Scientist: A tyrosine sits on a loop of our target, dynein light chain from Protostomia, beside strands bearing hydrophobic side chains and a helix rich in lysines. The binder is a 94-residue minibinder.

The target is: MIRDCDMSEEMQKEAVQQAERAVELHTVEKDIAQYIKKQFDKKYSPPWHCIVGQNFGSYVTHESNHFIYFYVGNLAILLFKTG

The starting design is: GISFEGVEPYLFYDEDEDFWVVQLFNANGELIAEVRASELKGLKDEEPAVNVARAIDDETGRDILYVVIRAGNKLVVYLVDEDGDIRLVLERSQ

Colleague: That tyrosine is the target's Y59. Every structure and outcome we discuss is a computed prediction, with no assay behind it.

Scientist: Take D63N, R70T, L90I and Q94V together. Binder D63 forms a salt bridge with target K30, and R70 lies against G57 and Y59 while hydrogen-bonding to the S58 backbone. L90 rests on F67 and F80, and Q94 on V60 and H62. How would this mutant fare against the start, our baseline?

Colleague: Likely worse, with no reliable placement predicted. Losing the salt bridge may matter, but no substitution can be singled out.

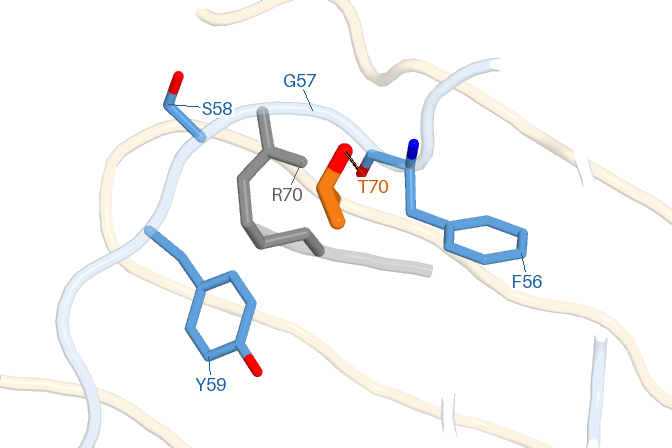
R70T near target F56, G57, S58 and Y59, with the old side chain gray, the new one orange and target residues blue. In every panel, a dashed line is a polar contact in that particular model; the text follows the consensus of the predictions, so the two can differ.

Scientist: Binder S93 makes backbone hydrogen bonds to target Y59 and E63. Would S93Y make binding stronger?

Colleague: No, predicted binding stays about the same. The E63 bond remains, while the Y59 bond and binder Q94's contact with target V60 go. The ring finds nothing new to rest on.

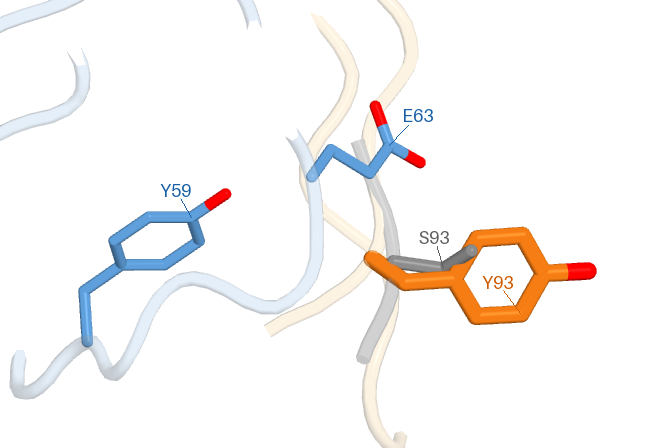
S93Y beside target Y59 and E63.

Scientist: Binder Y66 hydrogen-bonds to target H49 and lies against H49 and I51. Is Y66T a gain or a loss?

Colleague: A predicted loss, and the pose becomes uncertain. Threonine keeps a hydroxyl but probably lacks the ring's reach and surface.

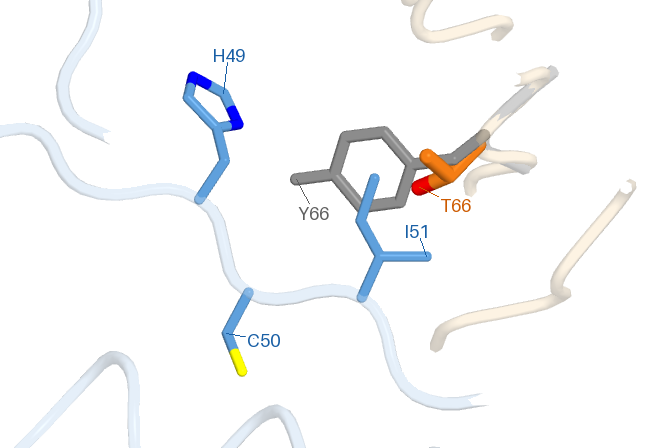
Y66T overlaid on the baseline pose, with target H49, C50 and I51.

Scientist: Binder R92 has a salt bridge to target D6, hydrogen bonds to Y59 and T61, and contacts with Y59, T61, E63 and F67. Which way would R92D move binding?

Colleague: Upward, in the prediction, so this becomes the baseline. D92 hydrogen-bonds to Y59 and sits against it, but the other contacts go, as does binder S93's backbone bond to E63. The contacts don't explain the gain.

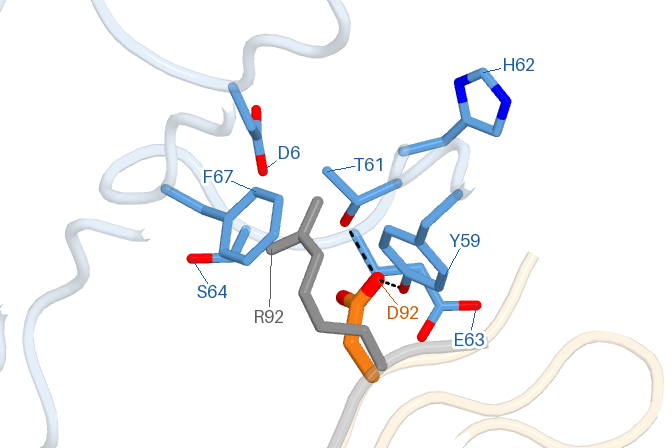
R92D among target D6, Y59, T61, H62, E63 and F67.

Scientist: Consider R54E, I56W, Y66H and L75M. Binder R54 sits near the like-charged target K30, I56 touches K30 and Q34, Y66 holds H49 and I51, and L75 covers Y59 and F67. Does this set strengthen the hold?

Colleague: No, predicted binding weakens. E54 gains a salt bridge to K30, M75 adds L78, and binder V77 reaches I51. But W56 keeps only Q34, and H66 hydrogen-bonds to H49 without lying against it. Binder D58 also loses its salt bridge to target K37, and V89 its contact with H49. Those losses may outweigh the gains.

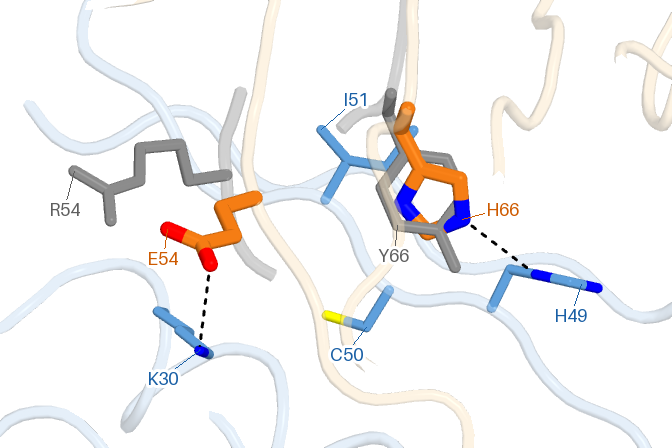
Y66H and R54E with target K30, H49, C50 and I51.

Scientist: How would Y66N compare with the baseline, where the tyrosine meets target H49 and I51?

Colleague: Likely far worse, with no dependable pose predicted. Asparagine can hydrogen-bond, but like threonine it is short, which suggests the position needs the ring's bulk too.

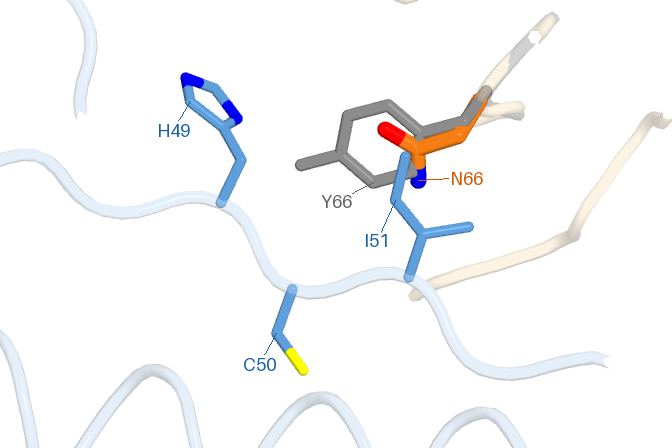
Y66N overlaid on the baseline pose, near target H49, C50 and I51.

Scientist: Now N51K, R70V, V77I and L90F. Binder N51 bonds to the target's N55 backbone and touches F56, while R70 meets G57, S58 and Y59. V77 touches F80, and L90 both F67 and F80. Would binding get stronger?

Colleague: Yes, it is predicted to, and all four enter the baseline. K51 keeps only F56, and V70 just grazes F56 and Y59. I77 spans target I51 and F80, F90 lies against both F67 and F80, and binder D92 gains a backbone bond to Y59. Fuller hydrophobic packing is a plausible reason, though no single substitution can take the credit.

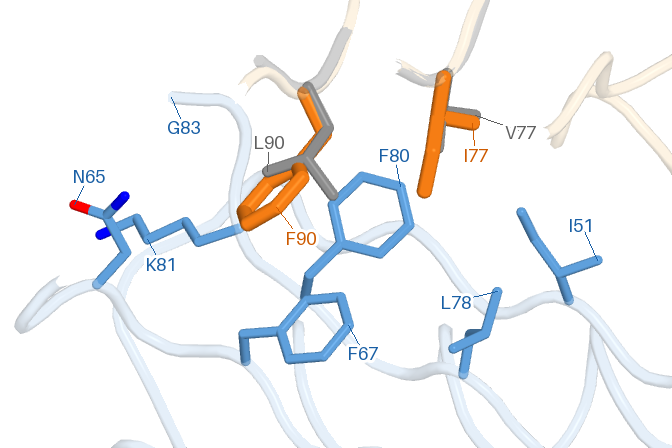
L90F and V77I with target I51, F67, L78 and F80.

Scientist: Binder A53 only brushes target I51 and V52. Is A53D a gain or a loss?

Colleague: A large predicted loss, leaving the binder's position unresolved. A carboxylate probably fits poorly against that nonpolar surface, where it would shed water without gaining a charged partner.

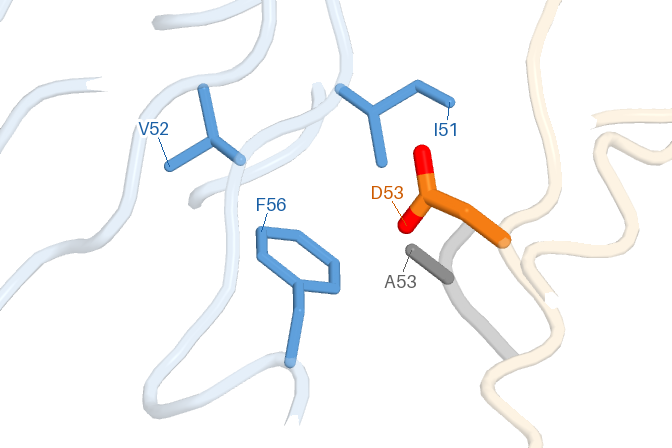
A53D near target I51, V52 and F56.

Scientist: Binder I77 nestles against target I51 and F80. In what direction would I77K move binding?

Colleague: Sharply downward, by prediction, and no trustworthy pose emerges. Valine and isoleucine both suit this spot, whereas lysine would presumably bury a charge among hydrophobic side chains.

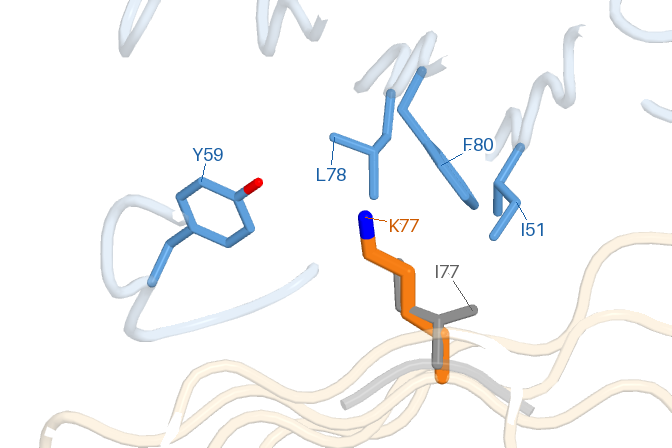
I77K with target I51, Y59, L78 and F80.

Scientist: Binder Q94 now bonds to the target's V60 backbone and leans on H62. Does Q94A strengthen the hold?

Colleague: No, modelled binding stays roughly where it was. Alanine just skims H62, while binder V70 settles against Y59. The terminal side chain seems to contribute little.

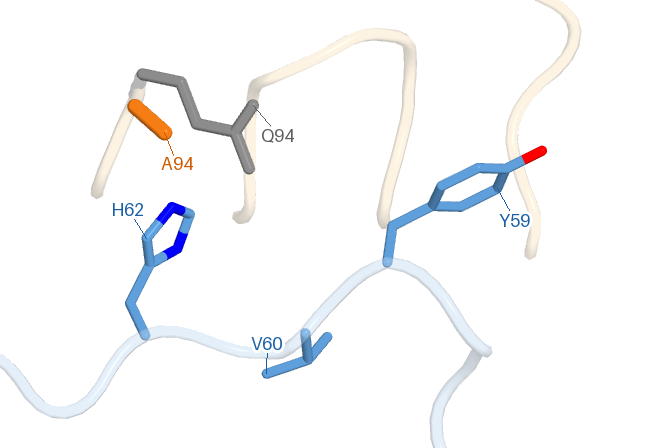
Q94A beside target Y59, V60 and H62.

Scientist: Binder A55 makes slight contact with target K30 and C50. How would A55N fare?

Colleague: Likely on par with the baseline, in the prediction. The asparagine bonds to the C50 backbone, but binder I56 loses Q34, and D63 its salt bridge to K30. Binder D92 no longer sits near the like-charged E63. These changes may cancel.

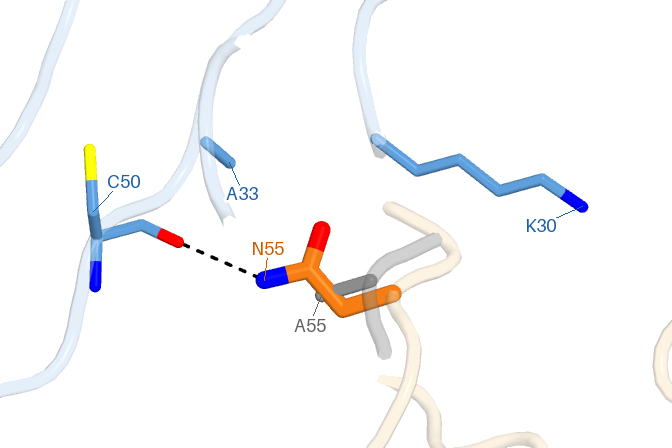
A55N near target K30, A33 and C50.

Scientist: Take K51R, R54K, D58N and E91D. Binder K51 touches target F56, R54 is near K30, and E91 grazes E63 and G83. D58 hydrogen-bonds to Q34, forms a salt bridge with K37, touches K38 and sits near D41. Would binding get stronger?

Colleague: No, it is predicted to weaken greatly, with no credible pose. D58N is a suspect because it removes the charge paired with K37, but it is not isolated. Even conservative-looking substitutions can be costly together.

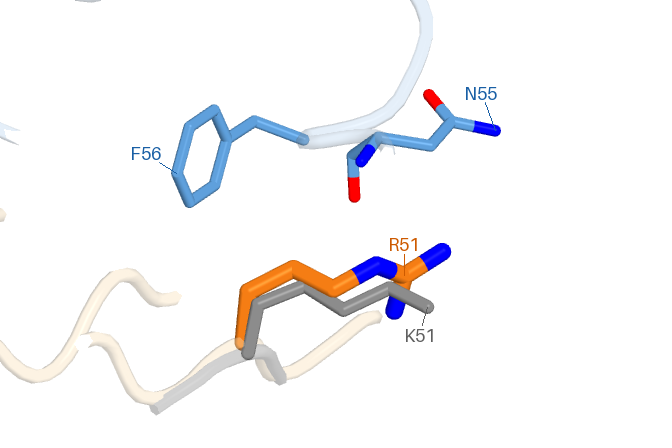
K51R overlaid on the baseline pose, with target N55 and F56.

Scientist: Binder K74 hardly reaches target Y59. Is K74I a gain or a loss?

Colleague: A wash, as computed. Isoleucine is just as peripheral, so it probably adds little packing. Binder D92's close approach to target E63 disappears, without evident benefit.

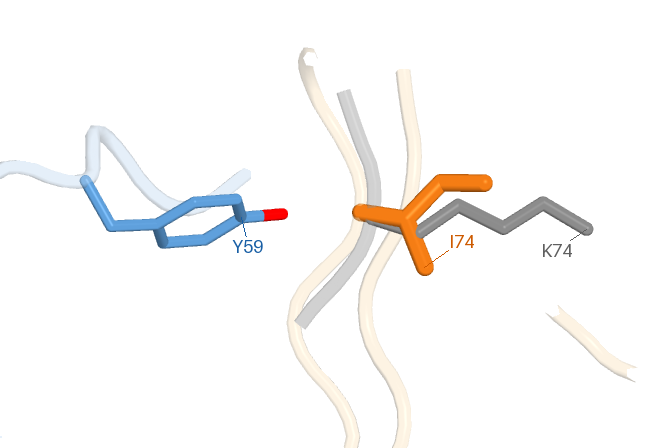
K74I beside target Y59.

Scientist: Binder R54 has its positive charge close to target K30. Which way would R54I move binding?

Colleague: Upward, according to the prediction, and it joins the baseline. Isoleucine makes only glancing contact with K30, and binder D92 loses its backbone bond to Y59, so relief of repulsion is the likely reason. R54E removed that repulsion too, but its companion substitutions may have masked any benefit.

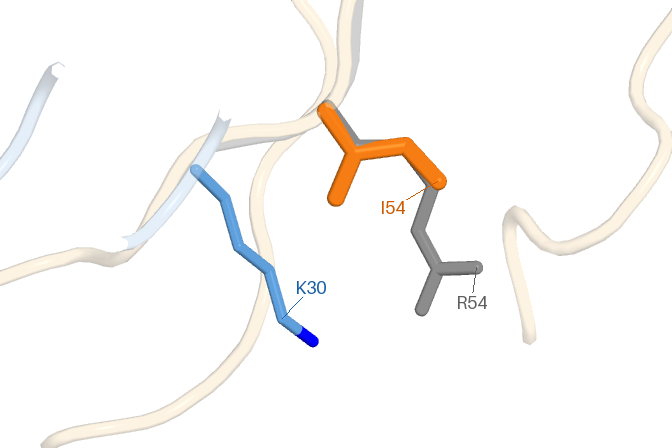
R54I beside target K30.

Scientist: Consider I56V, L75Y, I77M and Q94S. Binder I56 touches target K30 and Q34, L75 covers Y59 and F67, I77 meets I51 and F80, and Q94 now hydrogen-bonds to H62. Does this mutant hold more tightly?

Colleague: No, predicted binding is far weaker, and its placement is unreliable. Position 94 tolerated alanine, so reshaping the three hydrophobic contacts seems the likelier cause.

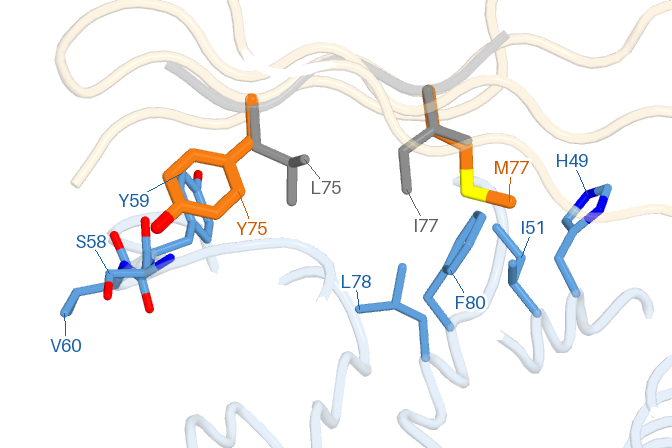
L75Y and I77M overlaid on the baseline pose, with target I51, Y59, L78 and F80.

Scientist: How about I56P, L75M, I77K and S93T? Binder I56 lies on target K30 and Q34, L75 on Y59 and F67, and I77 on I51 and F80, while S93 hydrogen-bonds to E63.

Colleague: Likely far worse, with no settled pose predicted. I77K was very damaging alone and could account for it. Proline may also disturb the strand, since it lacks a backbone NH.

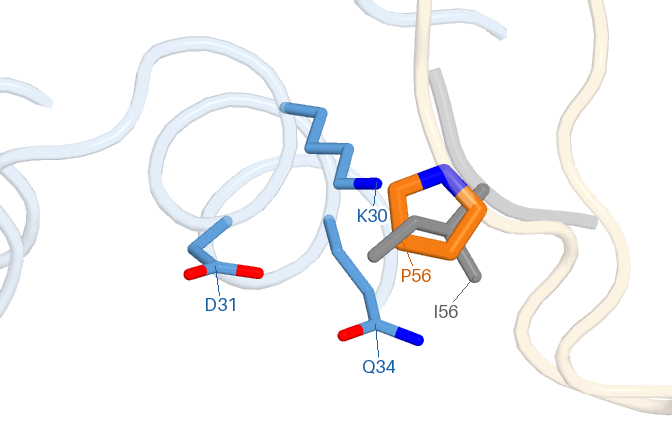
I56P overlaid on the baseline pose, near target K30, D31 and Q34.

Scientist: Which design comes out best overall?

Colleague: The one carrying N51K, R54I, R70V, V77I, L90F and R92D. It is predicted to bind far better than the start, and its interface is modelled with confidence.

Its sequence is: GISFEGVEPYLFYDEDEDFWVVQLFNANGELIAEVRASELKGLKDEEPAVKVAIAIDDETGRDILYVVIVAGNKLVIYLVDEDGDIRLVFEDSQ

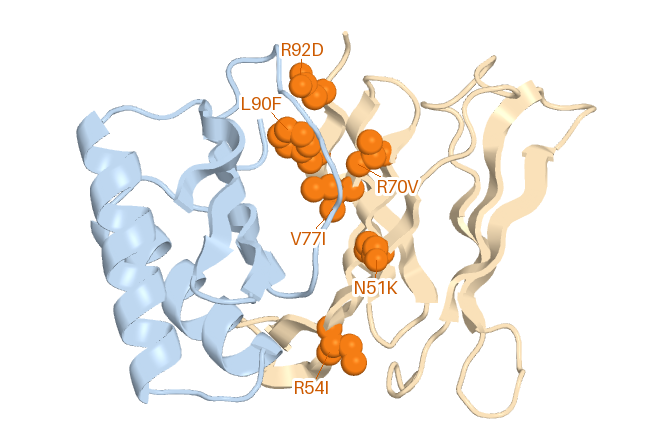
The final complex, with the target pale blue, the binder pale orange and side chains that differ from the start as orange spheres.

Scientist: What does this target want from a binder?

Colleague: The predictions favor hydrophobic cover over its I51, F56, F67, L78 and F80, supplied by binder V68, L75, I77, V89 and F90. At binder 66 they favor tyrosine, which both lies against target H49 and hydrogen-bonds to it. Along the helix, the best design keeps I56 against K30 and Q34, with acidic D58 and D63 paired with K37 and K30, though none of those was changed alone.

Isoleucine is preferred to arginine at binder 54, and aspartate to arginine at 92, beside target Y59. Binder positions 55, 74, 93 and 94 tolerate the single substitutions tried. The predictions argue against aspartate at 53, lysine at 77, short polar side chains at 66, and a positive charge at 54 facing the target's K30.